# Shaping a minibinder for an RTX toxin-activating acyltransferase

The target is an RTX toxin-activating lysine-acyltransferase from Saccharospirillaceae, possibly one domain of it: MRQTIQSQLPICELKYSNQLSAFQVIGIVTDLANYHSQYGEQSVFDFISRLTPMLETGQAKIFFDDEHRPYGYASWVLIPENIHQSMLAGEGSEAELAAYFSETTGDRLWFFDFLCPFCTPLMMFQWLKQELACHTNAYLGRYASGSGNAVRRLW

Our starting minibinder has 68 residues: MSLLEEVLKALKGYDNRAFAELFYYLLNDFEEFIKKVKEQGYEADEEFIKIMKKYHEELQKRKKELFS

Co-folded model of the target and the binder:
Amino acid sequence: MRQTIQSQLPICELKYSNQLSAFQVIGIVTDLANYHSQYGEQSVFDFISRLTPMLETGQAKIFFDDEHRPYGYASWVLIPENIHQSMLAGEGSEAELAAYFSETTGDRLWFFDFLCPFCTPLMMFQWLKQELACHTNAYLGRYASGSGNAVRRLW
Amino acid sequence: MSLLEEVLKALKGYDNRAFAELFYYLLNDFEEFIKKVKEQGYEADEEFIKIMKKYHEELQKRKKELFS
């Protein structure tokens, strides 16, 4: 490619992210996940199986820098208020969120994956906040076995 | 069964770290990929090789778009 791409989040990269084949996605996200100990030990099968429907429904995004290198990955769900309150109370589970990997009818925003291993995720955060600004707040929890209480509000 | 499903099934014994270490070779040198798979203790029977070769070929079609 001969085009110079600016350092801000490139709008054309949204098209490429949505046009990636599943085969490229497996390689990209397993590579990004390798830089996080929590993700590196997850099975490829389980990780890609949940990721694929979220990419197809527009509930995930792979972020590329101005040299077209993947640097970050995020996925999210929109859940109903009752599930949201259950998650805030520490009573929710990953299994309850799984129903929303391919459904977008809820209105409470929860990030499922948020990976940015090489740099401060400012551009990812700015893009996500702007694109998902119809939601007042965004939440992130740790859904790994044995750690159901690490909930964080991102905005 | 789609090729994607066959690939995921073939990788069922892999975690993300193990596959990330192999992905460079899958992308760039298929013979070395198979050698590394065996060196890391994974099975590489004839069916696995056939499926992963198809994966390698799909990656070659899009390699320049992703890593140029």
């Amino acid at each position: 490619m001969r085009q110079t791409i600016q350092s801000q989040l490139p709008i054309c990269e949204l098209k490429y992210s949505n046009q990636l084949s599943a085969f490229q996605v497996i390689g990209i996200v397993t590579d990004l996940a390798n830089y996080h100990s929590q993700y590196g030990e997850q099975s490829v099968f389980d990780f890609i199986s949940r990721l694929t429907p979220m990419l197809e429904t527009g509930q995930a995004k792979i972020f590329f820098d101005d040299e077209h290198r993947p640097y970050g990955y995020a996925s999210w769900v929109l859940i109903p208020e009752n599930i949201h309150q259950s998650m805030l109370a520490g009573e929710g589970s990953e299994a309850e969120l799984a129903a929303y990997f391919s459904e977008t009818t809820g209105d409470r925003l929860w990030f499922f994956d948020f990976l940015c291993p090489f740099c401060t995720p400012l551009m990812m955060f700015q893009w996500l906040k702007q694109e998902l600004a119809c939601h007042t707040n965004a939440y992130l929890g740790r859904y790994a076995s044995g750690s159901g209480n690490a909930v964080r509000r991102l905005w | 069964m789609s090729l994607l499903e066959e690939v995921l099934k073939a990788l069922k014994g892999y975690d993300n770290r193990a596959f990330a270490e192999l992905f460079y070779y899958l992308l760039n040198d298929f013979e070395e990929f198979i050698k590394k798979v065996k060196e890391q203790g994974y099975e590489a029977d004839e069916e696995f090789i056939k499926i992963m070769k198809k994966y390698h070929e799909e990656l070659q079609k899009r390699k320049k778009e992703l890593f140029s």

The site is mostly helical. At one end, target Phe23 meets the binder's first and fourth helices. At the other, the start of binder helix 2 lies against target Thr30, Val44 and Phe47 and hydrogen bonds to the backbone around target Gly40.

All structures and binding outcomes here are computed, not measured. Each step edits the incumbent, the best binder so far.

## 1. Leu3 and Tyr14

Is binding predicted to be worse with Leu3 to Tyr and Tyr14 to Phe? Yes, worse. Leu3 touches target Phe23, while Tyr14 bonds to target Val44 through its backbone, which Phe could also do. The variant cannot be placed reliably, so the cause stays open.

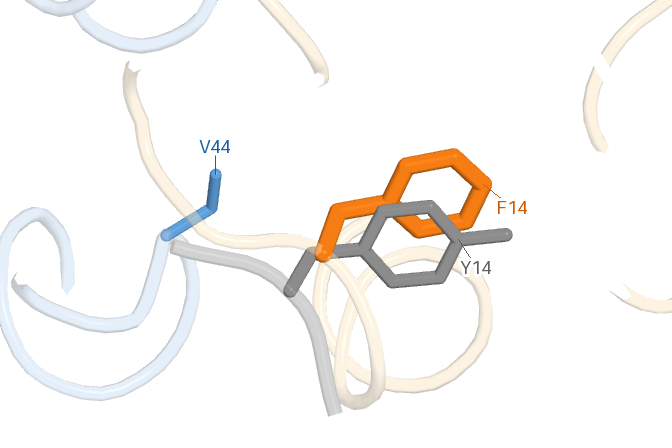
Tyr14 to Phe beside target Val44, with the old side chain gray, the new orange and the target blue. Here and below, any dashes link polar atoms that lie close in one sampled model; the text counts only contacts that most of the models share.

## 2. Asn16 and Glu58

Would Asn16 to Asp with Glu58 to Gln be preferred? No, the incumbent is predicted to bind far better. Asn16, in helix 2, hydrogen bonds to the backbone of target Tyr39; Glu58 rests against target Phe23. No dependable pose emerges, but Asp lacks Asn's donor group and may put a charge among backbone oxygens.

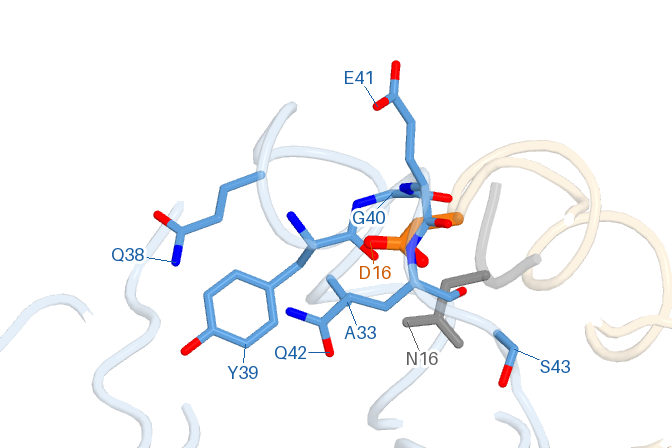
Asn16 to Asp, laid onto the earlier pose, near target Tyr39, Gly40 and Gln42.

## 3. Arg17 and Tyr55

Would Arg17 to Phe and Tyr55 to Phe compromise the hold? Yes, severely in the prediction, leaving the pose uncertain. Arg17 lies against target Asn34 and Gly40, a polar setting that may suit Phe poorly. Phe55 lacks the hydroxyl for bonding to target Phe23's backbone. Either could matter.

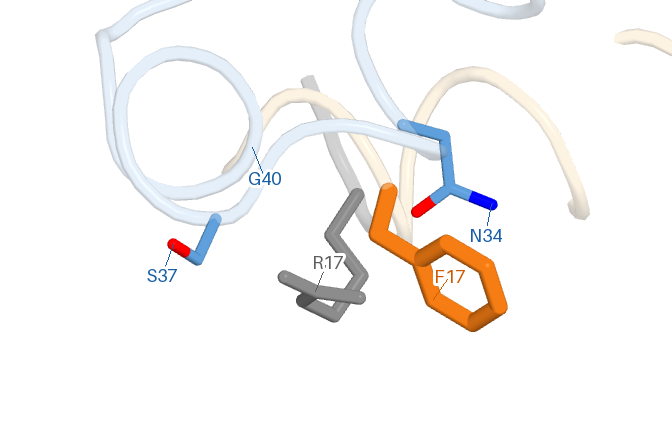
Arg17 to Phe, laid onto the earlier pose, near target Asn34 and Gly40.

## 4. Asn16 and Phe19

Do Asn16 to Gln and Phe19 to Tyr reduce predicted affinity? Yes, sharply. Asn16 is closely surrounded, and Phe19 touches target Ile26, Thr30 and Val44. Without a trustworthy pose, we can only suspect that the extra length or the added hydroxyl fits badly.

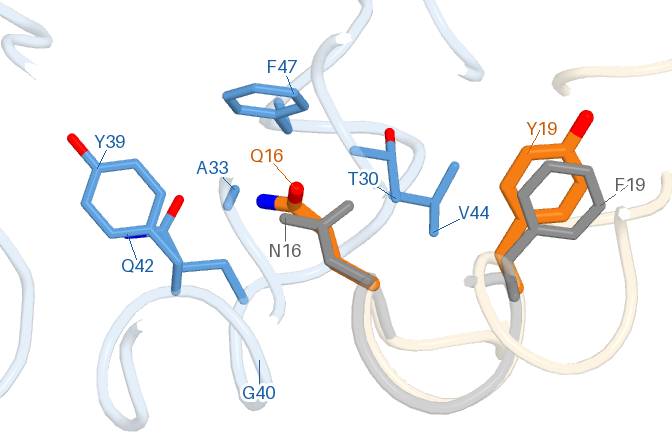
Asn16 to Gln and Phe19 to Tyr near target Thr30, Val44 and Phe47.

## 5. Leu4 and Glu58

Is the Leu4 to Pro, Glu58 to Gln variant a weaker binder? Yes, far weaker as computed, with no settled placement. Leu4 touches target Ala22 and Phe23, and proline may distort helix 1. Gln58 also appears in step 2, however, so we cannot clear it.

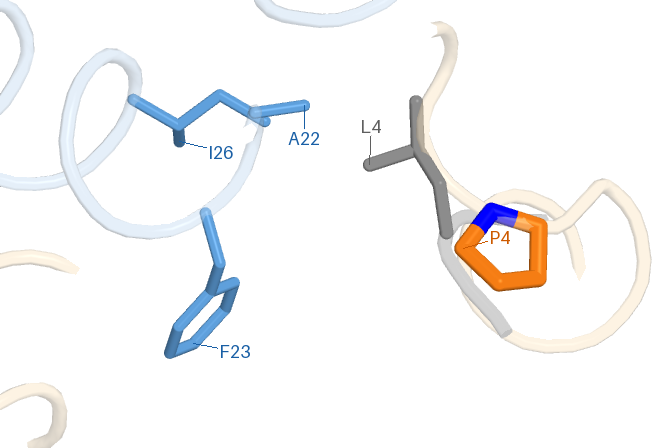
Leu4 to Pro beside target Ala22, Phe23 and Ile26.

## 6. Leu8 and Asn16

Would we prefer Leu8 to Ile with Asn16 to Tyr? No, the prediction strongly favors the incumbent. Leu8 meets target Phe45 and Ile48, and Ile keeps its hydrophobic character. A bulky ring at crowded position 16 seems the likelier problem, though no reliable structure confirms it.

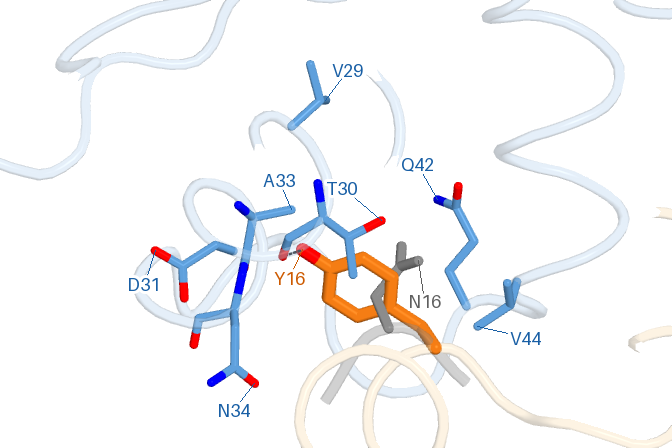
Asn16 to Tyr near target Thr30, Ala33 and Asn34.

## 7. Val7 and Asp15

Would Val7 to Ile and Asp15 to Ser loosen the hold? Unlikely; it is predicted to tighten. In helix 1, Val7 only grazes target Phe23, whereas the longer Ile reaches it properly. In the loop, Ser15 stays against target Glu41, plausibly relieving repulsion between acids. Binder Arg62 also gains a hydrogen bond to target Gln24. Either edit may be responsible, and both carry forward.

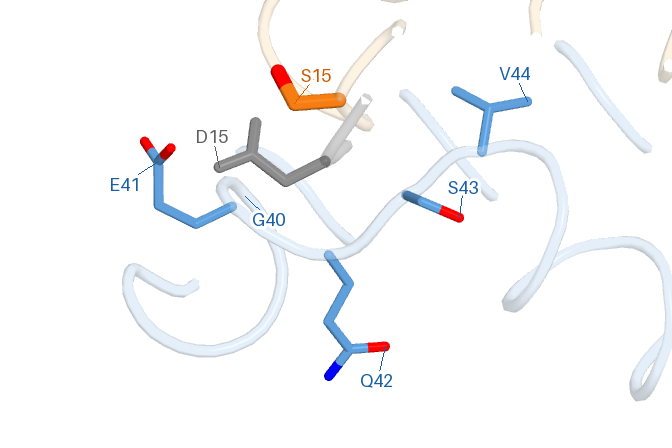
Asp15 to Ser beside target Gly40, Glu41 and Gln42.

## 8. Arg17 and Leu27

Do Arg17 to Tyr and Leu27 to Trp lower modelled affinity? Yes, greatly, and the pose becomes unclear. The incumbent's Arg17 forms a salt bridge with target Glu41, which Tyr cannot replace. Leu27 has no consistent target contact, though Trp might disturb the binder's own packing.

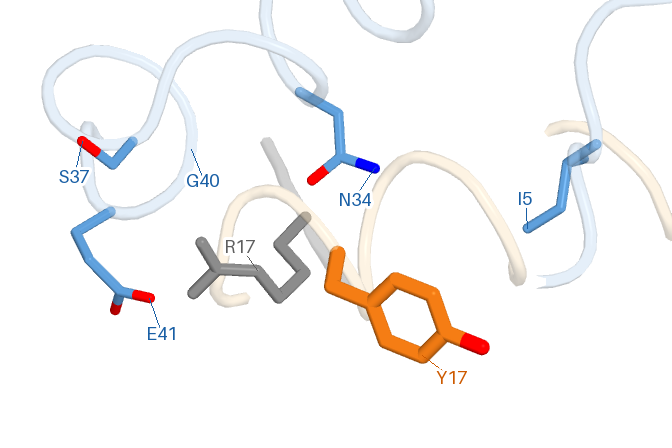
Arg17 to Tyr, laid onto the earlier pose, near target Asn34, Gly40 and Glu41.

## 9. Asn16 and Tyr55

Is Asn16 to Ile with Tyr55 to Phe worse than the incumbent? No, it is predicted to bind better, and both edits stay. The pose shifts. Ile16 gives up the hydrogen bond to target Tyr39 but keeps the backbone bonds to Gly40 and Gln42, nestling among target Ala33, Asn34, Tyr39, Val44 and Phe47. That pocket apparently welcomes a compact hydrophobic residue.

Phe55 loses the bond to target Phe23's backbone, keeps touching that residue and adds target Ile26. Its presence here casts suspicion on Phe17 in step 3.

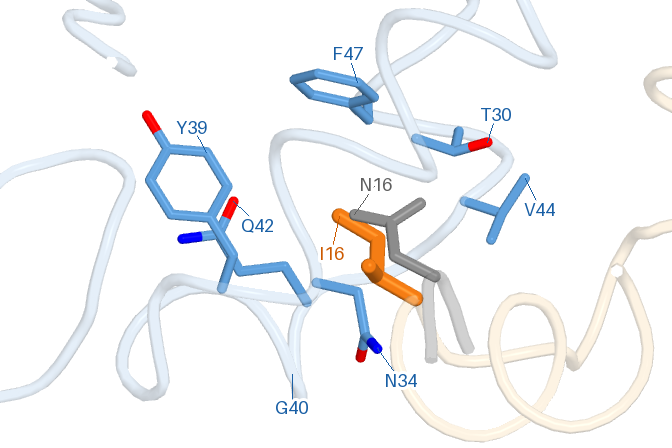
Asn16 to Ile among target Asn34, Tyr39, Val44 and Phe47.

## 10. Phe55 and Glu65

Would Phe55 to Trp with Glu65 to Ile be preferred? No; neither design is expected to bind better, so the incumbent stays. Trp55 retains target Phe23 and Ile26 and restores the bond to Phe23's backbone, apparently for little net gain. Ile65, in the tail, touches target His68 as Glu does.

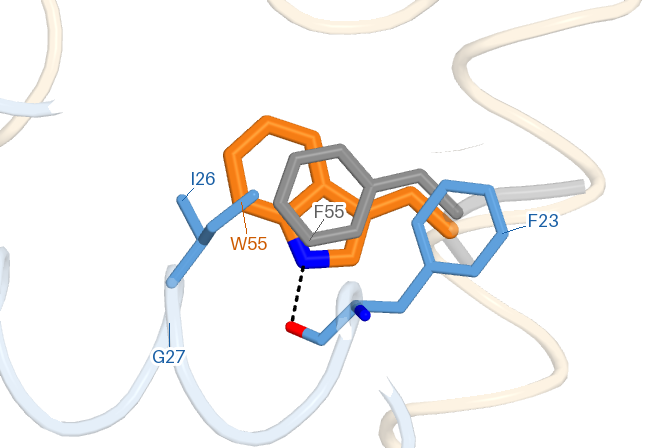
Phe55 to Trp beside target Phe23, Ile26 and Gly27.

## 11. Tyr14 and Phe19

Would Tyr14 to Lys and Phe19 to Val compromise the hold? Yes, the predicted loss is large. Both aromatic residues lie against target Val44, so replacing them may uncover that hydrophobic patch. The variant gives no credible pose to check.

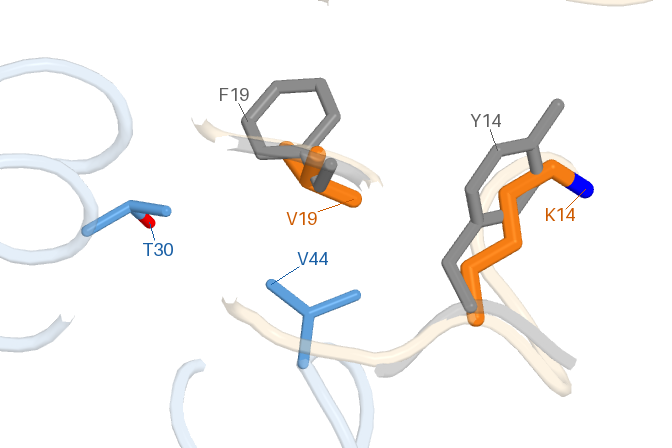
Tyr14 to Lys and Phe19 to Val near target Thr30 and Val44.

## 12. Ile7 and Ala20

Do Ile7 to Tyr and Ala20 to Lys reduce computed affinity? Yes, by a lot. Lys20, in helix 2, gains a salt bridge with target Asp31, but the pose shifts. Binder positions 3, 4, 7 and 11 lose target Phe23, Thr52, Ile26 and Val44, respectively. The larger side chains may unseat helix 1, costing more than the bridge returns.

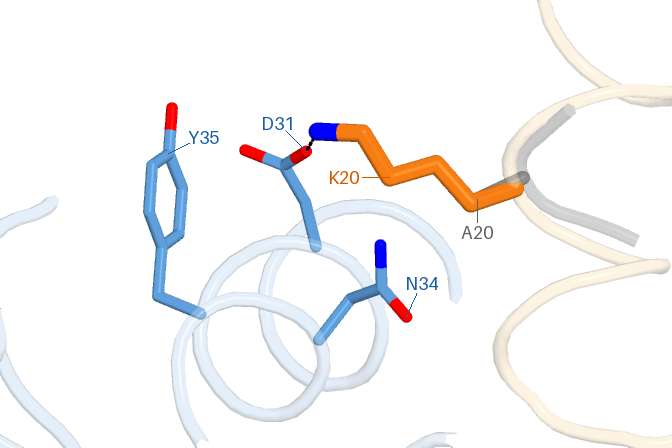
Ala20 to Lys near target Asp31 and Asn34, with the old binder laid onto the new pose.

## 13. Phe55 and Glu65

Is binding worse with Phe55 to Tyr and Glu65 to Leu? No, the predictions are comparable, and the incumbent remains. In a shifted pose, Tyr55 trades contact with target Ile26 for the bond to target Phe23's backbone, and Leu65 leaves target His68. Since restoring Tyr seems to cost little, Ile16 is the likelier source of step 9's gain.

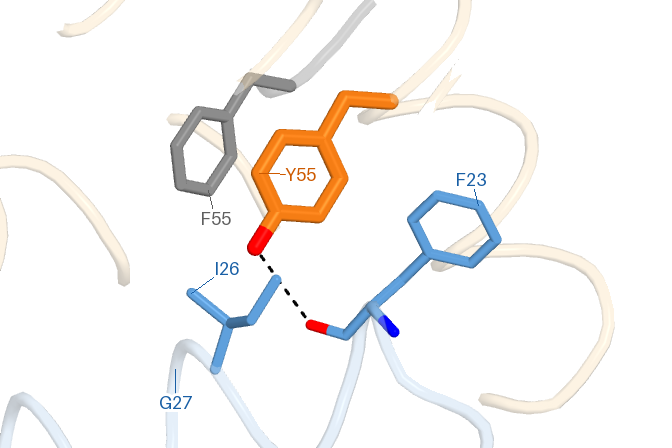
Phe55 to Tyr beside target Phe23, Ile26 and Gly27.

## 14. Leu4 and Leu66

Would Leu4 to Tyr with Leu66 to Ile be preferred? Yes, it is predicted to bind better and becomes the incumbent. Leu4 by now touches target Thr52; Tyr4 adds target Ala22 and Ile26 and hydrogen bonds to Thr52. In the tail, Ile66 loses target Gln24 and Ile28 and only brushes Leu20. The contacts suggest Tyr4 is helping, although the edits are not separated.

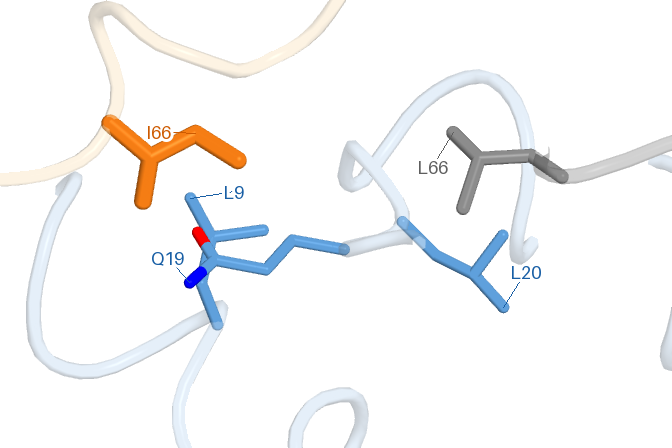
Leu66 to Ile near target Gln19 and Leu20, with the old binder laid onto the new pose.

## 15. Tyr4 and Leu59

Would Tyr4 to Asn and Leu59 to Asn weaken the hold? Yes, drastically as modelled. Asn4 loses target Ile26 and Thr52 and scarcely reaches Ala22. In helix 4, Asn59 swaps packing against target Phe23 and Gln24 for a hydrogen bond to Gln24. Small polar residues probably leave too much hydrophobic surface uncovered.

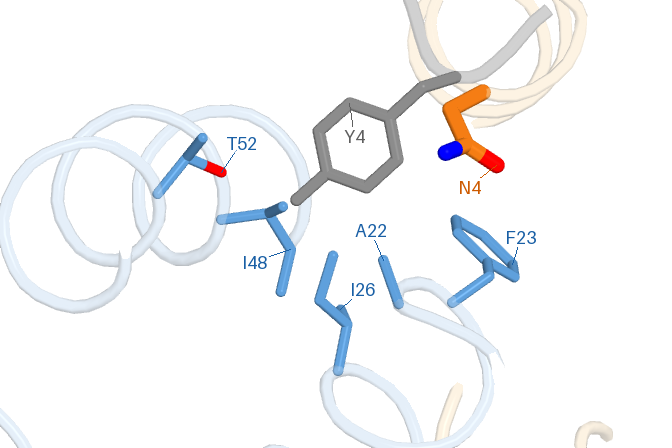
Tyr4 to Asn near target Ala22, Ile26 and Thr52.

## 16. Tyr14 and Leu59

Do Tyr14 to Lys and Leu59 to Met reduce expected affinity? Yes, steeply. Lys14 keeps the backbone bond to target Val44, but Met59 loses target Phe23. As the pose shifts, binder Leu3, Tyr4 and Phe55 also lose contacts. Lys14 recurs from step 11, suggesting the ring matters, but neither step isolates it.

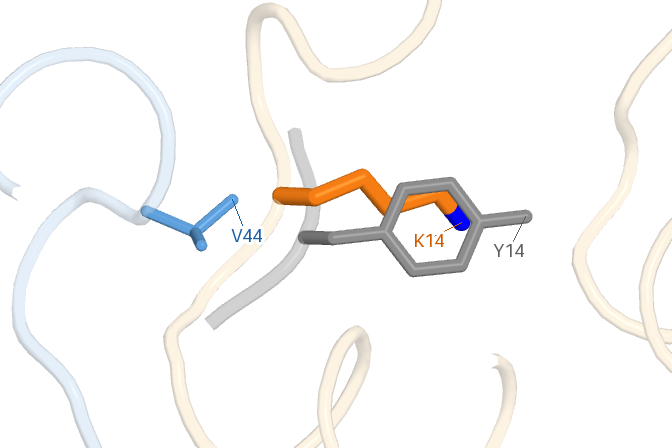
Tyr14 to Lys beside target Val44.

## 17. Ile16 and Ile66

Is Ile16 to Arg with Ile66 to Arg worse at binding? Yes, far worse by prediction, with no convincing pose. Ile66 hardly meets the target, so the likelier cause is a long, charged side chain in the pocket by target Val44 and Phe47.

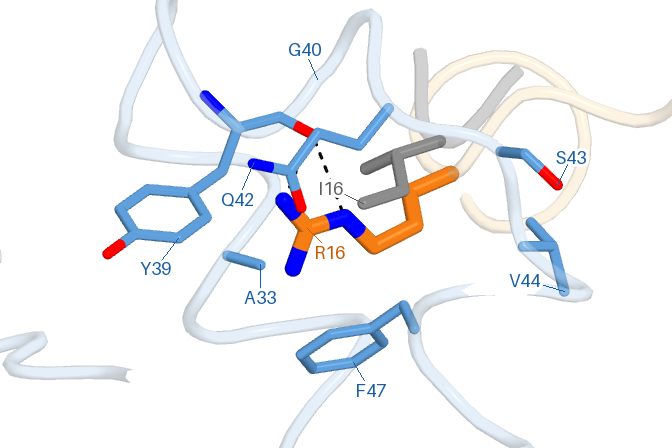
Ile16 to Arg near target Ala33, Val44 and Phe47.

## What this target wants

The best design combines steps 7, 9 and 14 and is predicted to bind far better than the start: MSLYEEILKALKGYSIRAFAELFYYLLNDFEEFIKKVKEQGYEADEEFIKIMKKFHEELQKRKKEIFS

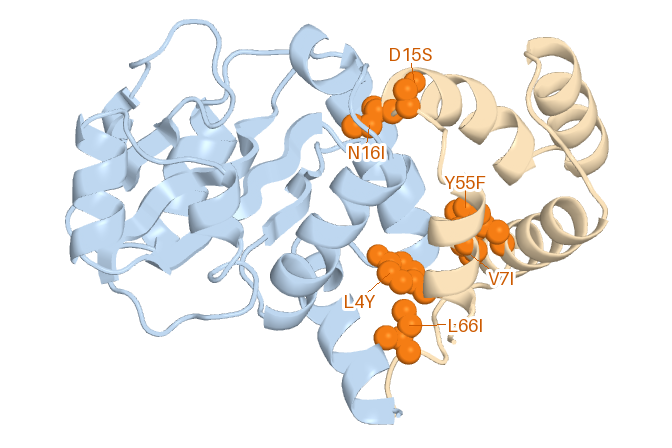
The final complex, with the target pale blue, the binder pale orange and side chains that differ from the start as orange spheres.

Because the edits come in pairs, preferences at single positions are inferences. Around target Phe23 and Ile26, the predictions favor hydrophobic cover from binder Leu3, Tyr4, Ile7 and Leu59, with Tyr4 also bonding to target Thr52. Binder position 55 appears to accept Phe, Tyr or Trp.

Around target Gly40 and Val44, they favor compact, hydrophobic Ile at binder position 16, Tyr at 14 and Phe at 19, with backbone hydrogen bonds from 14, 16 and 17. Target Glu41 seems best served by the binder's neutral Ser15 and positive Arg17. Tail contacts at binder positions 65 and 66 look dispensable.

The predictions disfavor binders with Asp, Gln, Tyr or Arg at 16, aromatics at 17, Lys at 14, or Pro or Asn at 4. They also disfavor gaining a salt bridge or hydrogen bond at the expense of broad hydrophobic packing.